The target is a bacterial BrnT family toxin: MITYEWDRRKETSNIRKHGISFHEASTVFLDIFSMTFFDPDHSDVEDRFITLGNTTTGLLLFVAHTDRGDSNRIISAREATRNERNAYEKNRQKR

The starting binder is a nanobody, numbered sequentially along its chain: EVQLVESGGGLVQPGGSLRLSCAASGFRSRGFTLGWFRQAPGQEREFVAAIIFRNGLTDYSDSAEGRFTISRDNAKNTVYLQMNSLKPEDTGVYFCARNVLRPFGEIDYVWGQGTQVTVSS

This is the structural model for those sequences.
């Protein structure tokens, strides 16, 4: 079973900065069209990843997280940029 | 560096079955999605099936749904495509694929070399 966790202080900051709760961000992992990438720039202590995907309400997010087997820690979430949205739509069209 | 190696293709009669394998190496996360695509001569590659490796969530093309099953083996970092009730129109080269993030936000596919499936009437 996959679980999602996060630091509540970081979620509060993320809501202030981006308007996105981590509860909503966690729903991107249910998007079959989502894409997950390794983030080498932030992977010193443990591997960090980026998932680009739609929430259940249809908001396309760029979500930074770890990947610890059955547990994912959400670190930040923001709306996708235009380039990221274009890449997501291109991938979706191929399916 | 992620590498994908397909196997299991061959010649079968209509109504037959084949099981394709895609062995993946170099992954740093199990959150990635692996997909199967196929290409008939003179056609563009078309989507067949995909699975999110971590949670097992799957998606199928209309032509595959009901006949093909995608699955994974976490221990072997391998994805399988079980193909049943094969038809001549399923003939083509089958590719395993995943997305990669390139510098400056560009997103691309990494493809295996492909495995030939021929369904002969």
């Amino acid at each position: 079973m996959i679980t999602y966790e996060w630091d509540r202080r970081k979620e509060t900051s993320n809501i202030r900065k981006h308007g996105i709760s981590f509860h909503e961000a966690s729903t991107v992992f249910l998007d079959i069209f989502s894409m997950t990438f390794f983030d080498p720039d932030h992977s010193d202590v443990e591997d960090r990843f980026i998932t680009l995907g739609n929430t259940t309400t249809g908001l396309l997010l760029f979500v930074a997280h770890t990947d610890r087997g059955d547990s994912n820690r959400i670190i930040s979430a923001r709306e996708a940029t235009r380039n990221e949205r274009n890449a997501y739509e291109k991938n979706r069209q191929k399916r | 560096e992620v590498q994908l190696v397909e196997s299991g293709g061959g010649l079968v009669q209509p109504g037959g079955s084949l099981r394709l394998s895609c062995a993946a190496s170099g992954f740093r996360s199990r959150g990635f999605t692996l997909g199967w695509f196929r290409q008939a001569p003179g056609q563009e590659r078309e989507f067949v099936a995909a699975i999110i490796f971590r949670n097992g969530l799957t998606d199928y093309s209309d032509s595959a749904e009901g006949r093909f099953t995608i699955s994974r083996d976490n221990a072997k970092n391998t994805v399988y495509l079980q193909m049943n009730s094969l038809k001549p129109e399923d003939t083509g080269v089958y590719f395993c694929a995943r997305n990669v993030l390139r510098p400056f936000g560009e997103i691309d596919y990494v493809w295996g070399q492909g495995t030939q499936v021929t369904v002969s009437s």

Nothing here has been tested at the bench; all structures and effects on binding are a model's predictions.

The first candidate changes the binder with G31R, R54K and T58V. G31 makes a backbone hydrogen bond to target T36, R54 touches target I2 and forms a salt bridge with D67, and T58 grazes target I32. The variant is predicted to be far less able to bind. It has no reliable modelled placement, so contacts cannot explain the loss.

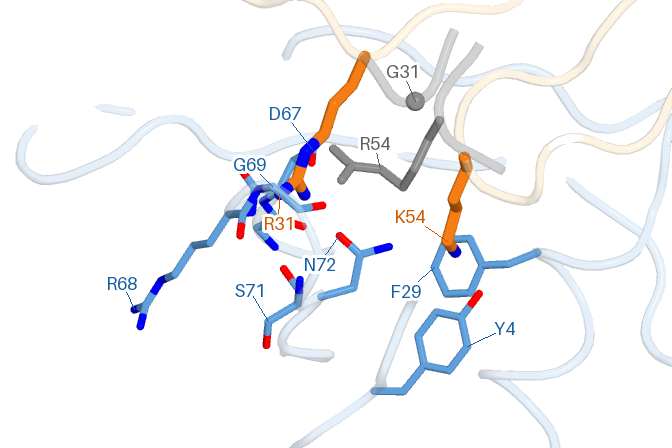
R54K and G31R overlaid on the starting pose near target F29, D67 and N72, with old side chains gray, new ones orange and target residues blue. In every panel, a dashed line is a polar contact in that particular model; the description keeps to bonds found in a majority of the models.

Next come R28K, S29Y, G31Y and A50D. R28 pairs with target D47 and rests on F38 and F49, S29 contacts target F49 and D67, G31 bonds to target T36, and A50 brushes target R95. This binder is predicted to underperform the running best, still the starting design. Its pose is uncertain, and no single change can be blamed.

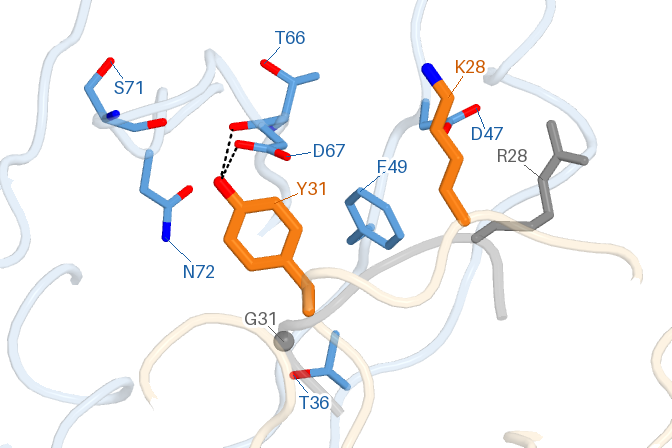
G31Y and R28K near target T36, D47 and F49.

S29D and R54F replace two partners of target D67, which also touch target F49 and I2, respectively. Grafting them onto the running best leaves its predicted grip about the same, and they are not kept. D29 makes no lasting contact, while F54 lies against target D67. That packing may partly offset the lost salt bridge.

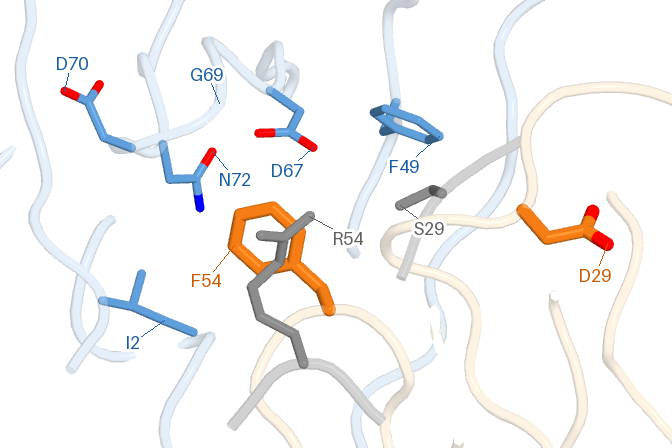
R54F and S29D near target I2, F49 and D67.

Another candidate combines R30H, G31H, R54H and Y109N. Both arginines bond to target D67 and the glycine to target T36, while Y109 bonds to target N91 and leans on K94. The prediction is that these changes weaken binding. No dependable pose emerges to show why.

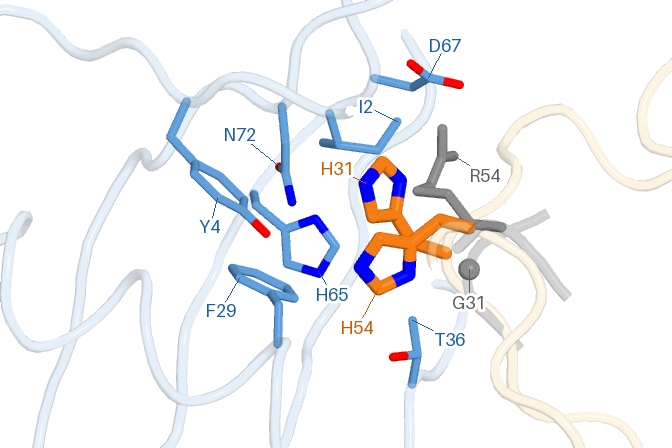
G31H and R54H near target F29, T36, H65 and D67.

R54S, N55I and D59W all fall in CDR2, the second binding loop. R54 pairs with target D67, N55 bonds to the backbone of target F29, and D59 touches target I32 and pairs with R95. When introduced together, they greatly impair predicted binding. The model cannot place the binder confidently, though removing two salt bridges at once is a plausible cause.

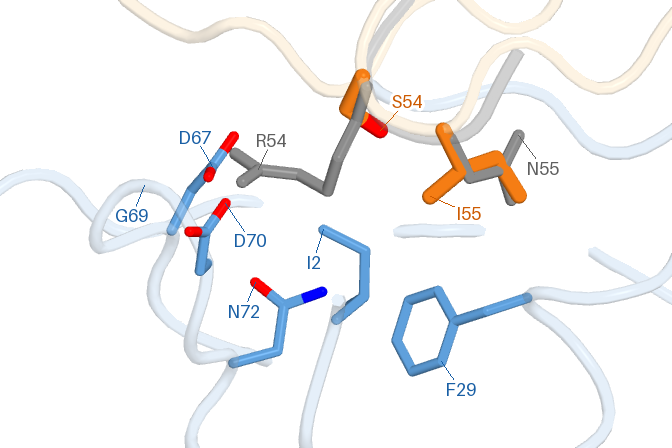
R54S and N55I overlaid on the starting pose near target I2, F29 and D67.

T33N, L57R, T58N and I107P span all three loops. T33 skims target S34 and R95, L57 rests on target L30, T58 grazes target I32, and I107 sits against target M35, F37 and A87. This variant is expected to be much less able to bind. Its contacts are unresolved, but a charge beside a greasy residue and a proline constraining CDR3 could both be costly.

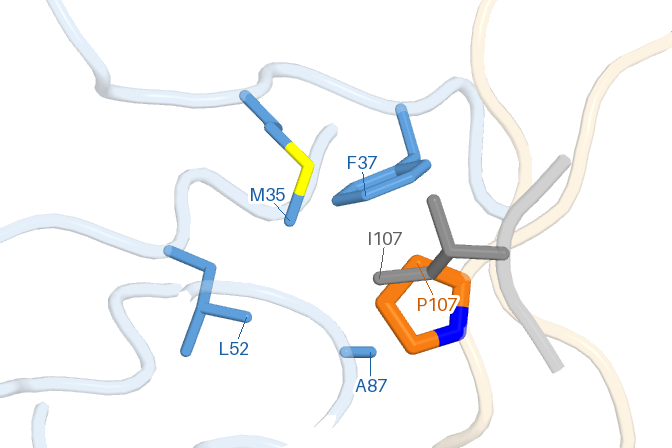
I107P near target M35, F37 and A87.

The next changes are T33R, L101M and P103R. T33 only skims the target, L101 lies on target F37, and P103 has no stable contact. This binder is predicted to outbind the running best and takes its place.

R33 hydrogen-bonds to the backbone of target I32 and R95 and touches F33, and binder Y60 gains a backbone bond to target R95. M101 keeps the contact with target F37, while R103 finds no steady partner. Arginine's longer reach from CDR1 seems the likeliest explanation, although this candidate does not isolate it.

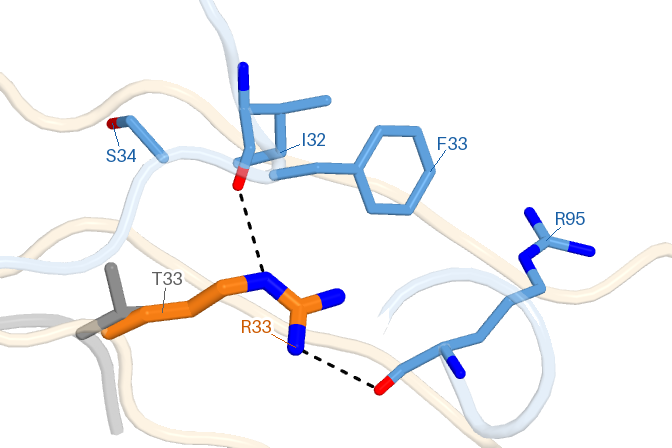
T33R near target I32, F33, S34 and R95.

R33P and L57V replace that arginine and shorten the leucine lying on target L30. Grafting them onto the new running best sharply loosens its predicted grip. There is no trustworthy pose, but proline cannot donate the hydrogen bonds that arginine makes, which may account for the drop.

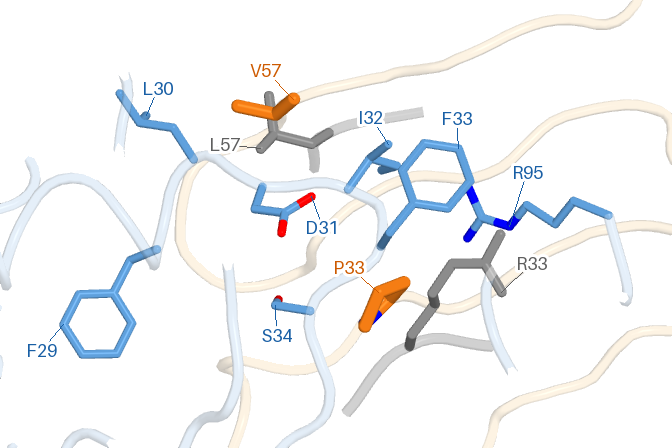
R33P and L57V near target L30, I32, F33 and R95.

R33A, I52L and N99Q alter the same arginine, an isoleucine resting on target I32, and an asparagine that touches target M35 and bonds to N91. The model's estimate is that they weaken binding greatly. The placement is again unclear. Losing arginine's reach to the target backbone is a possible cause shared with the previous candidate.

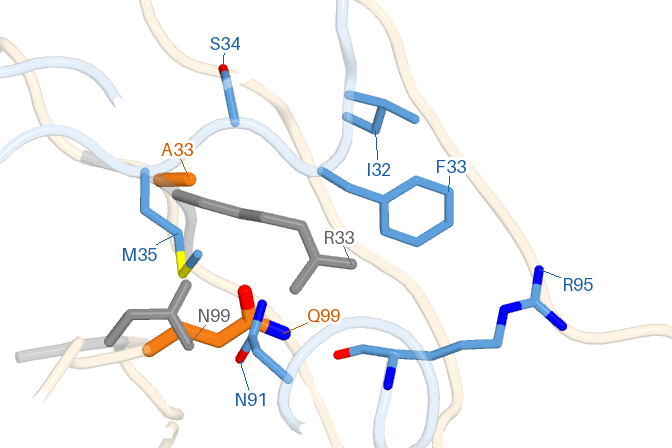
N99Q and R33A overlaid on the running best's pose near target I32, M35, N91 and R95.

Now consider R30G, L57V, N99Q and I107S. R30 lightly touches target D67, L57 meets target L30, N99 contacts target M35 and N91, and I107 covers target M35, F37 and A87. When introduced into this binder, the changes severely impair computed binding. Without a reliable pose, the cause stays open.

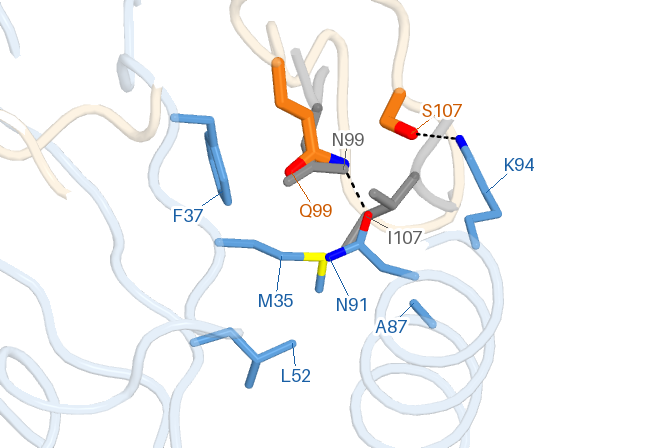
I107S and N99Q near target M35, F37, A87 and N91.

The following candidate carries G31F, N55T, L57V and G105L. In the running best, G31 grazes target T36 and D67, N55 bonds to the backbone of target F29, L57 rests on target L30, and G105 brushes target A87. The variant is predicted to be better able to bind and becomes the running best.

F31 nestles among target I2, F29, T36, H65 and D67, and L105 reaches target F37, E84 and A87. V57 touches target L30 and I32, while T55 loses the backbone bond. Filling space left by two glycines probably outweighs this and other losses, including binder S29's bond to target D67, though the credit cannot be divided.

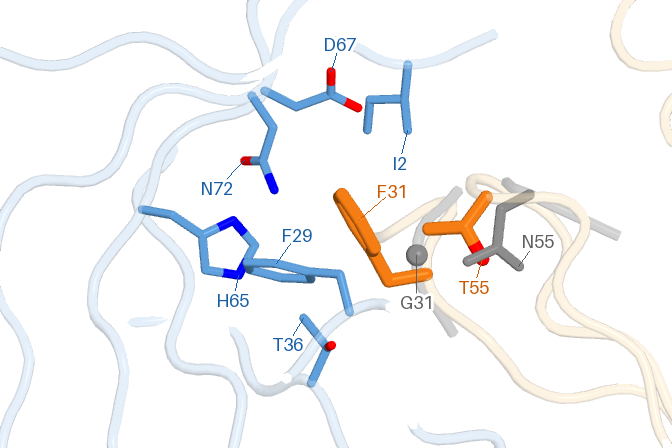
G31F and N55T near target I2, F29, T36, H65 and D67.

F31H and V57M replace the ring in that pocket and the valine on target L30 and I32. The resulting binder is expected to underperform the running best. H31 keeps target F29 and T36 and bonds to S34 and T36, but loses I2, H65 and D67. M57 only grazes the valine's former partners. The new hydrogen bonds apparently fail to repay the lost packing.

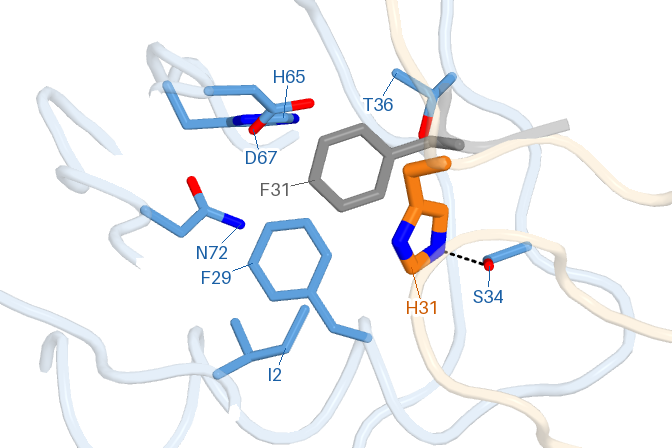
F31H near target F29, S34, T36 and H65.

Next are R28L, F31M and R54N. R28 contacts target F38 and D47, F31 fills the pocket, and R54 engages target I2, D67 and the backbone of G69. Grafting these changes onto the running best loosens its modelled grip. L28 merely brushes target F49, and N54 retains only target I2. M31 still lies against target F29, H65 and N72, so the two lost salt bridges may matter as much as the missing ring.

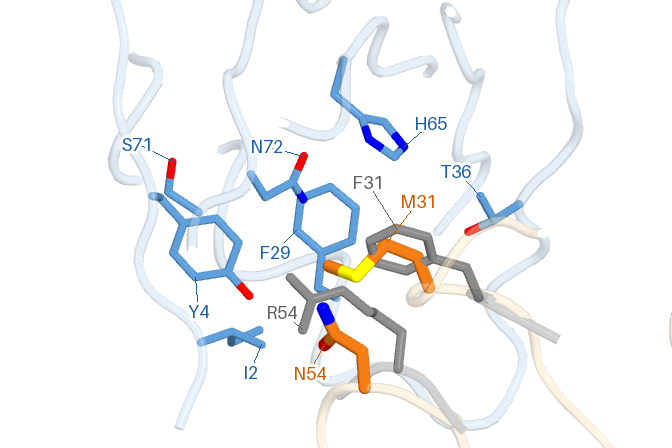
F31M and R54N near target I2, F29, H65 and N72.

Another set is R28S, A50K, D108N and Y109R. R28 contacts target F38 and D47, A50 grazes target I32, D108 has no regular partner, and Y109 leans on target K94. The prediction is much weaker binding. No clear pose results, but new positive charges near target K94 and R95 could add repulsion to the loss of a salt bridge.

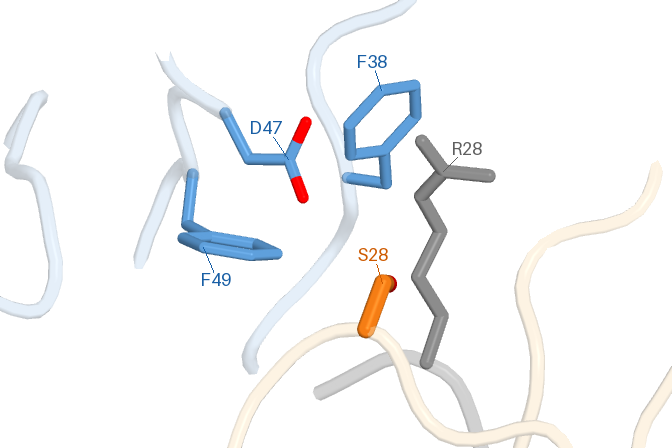
R28S near target F38, D47 and F49.

R33P and I107S are now paired. R33 bonds to the backbone of target I32 and lies close to the like charge of target R95. I107 touches target M35 and N91 and makes a backbone bond to K94. When introduced together, the changes greatly impair predicted binding.

P33 only skims target I32 and S34, and binder R54 and V57 each lose some packing. S107 gives up its packing but adds a bond to target K94. The missing hydrogen bond at binder position 33 is again a likely contributor.

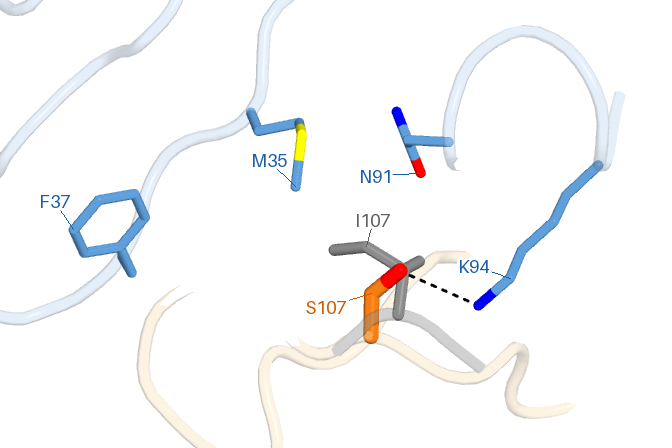
I107S near target M35, F37, N91 and K94.

N99Q and I107S replace an asparagine that now scarcely reaches target N91 and the isoleucine on target M35 and N91. This variant is predicted to be better able to bind, and both changes are kept. Q99 and S107 each hydrogen-bond to target N91, and the backbone bond to target K94 survives. Binder F37 gains contact with target R95, while Y109 leaves target K94.

Two polar partners may suit the amide of target N91. Both changes also appear in losing candidates, which suggests that their companions or the surrounding sequence drive those losses.

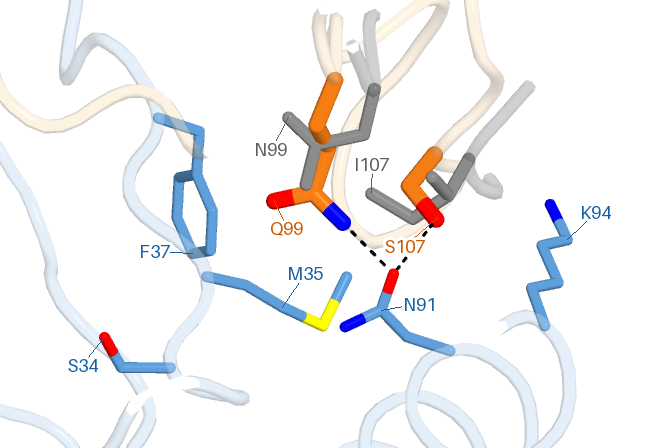
I107S and N99Q near target M35, N91 and K94.

That candidate is the overall best, predicted to bind far better than the start, with a confidently modelled interface. It carries G31F, T33R, N55T, L57V, N99Q, L101M, P103R, G105L and I107S: EVQLVESGGGLVQPGGSLRLSCAASGFRSRFFRLGWFRQAPGQEREFVAAIIFRTGVTDYSDSAEGRFTISRDNAKNTVYLQMNSLKPEDTGVYFCARQVMRRFLESDYVWGQGTQVTVSS

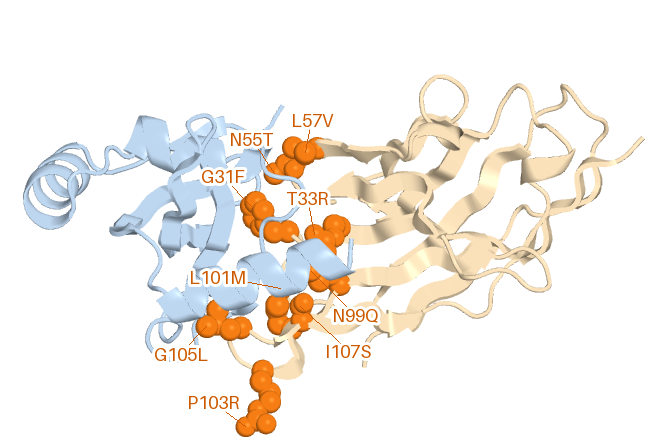
The whole final complex, with the target pale blue, the binder pale orange and side chains that differ from the start as orange spheres.

Against this target, the predictions favor nonpolar packing in three places. Binder F31 fills the pocket around target I2, F29 and H65. Binder I52 and V57 cover the patch at target L30 and I32. Binder M101, F104 and L105 surround target F37.

Polar contacts complete the interface. The favored design keeps arginines at 28 and 54 for target D47 and D67, although the second appears replaceable in one candidate. It has a long hydrogen-bond donor, R33, for the backbone of target I32, and neutral polar Q99 and S107 for target N91. Binder D59 pairs with target R95, which also rests on the binder's framework residues F37 and F47.

The predictions argue against proline or alanine at binder position 33, polar or charged side chains at 31, removing several salt bridges together, and adding positive charge at 50 and 109. Because every candidate combines changes, these preferences are best supported as combinations.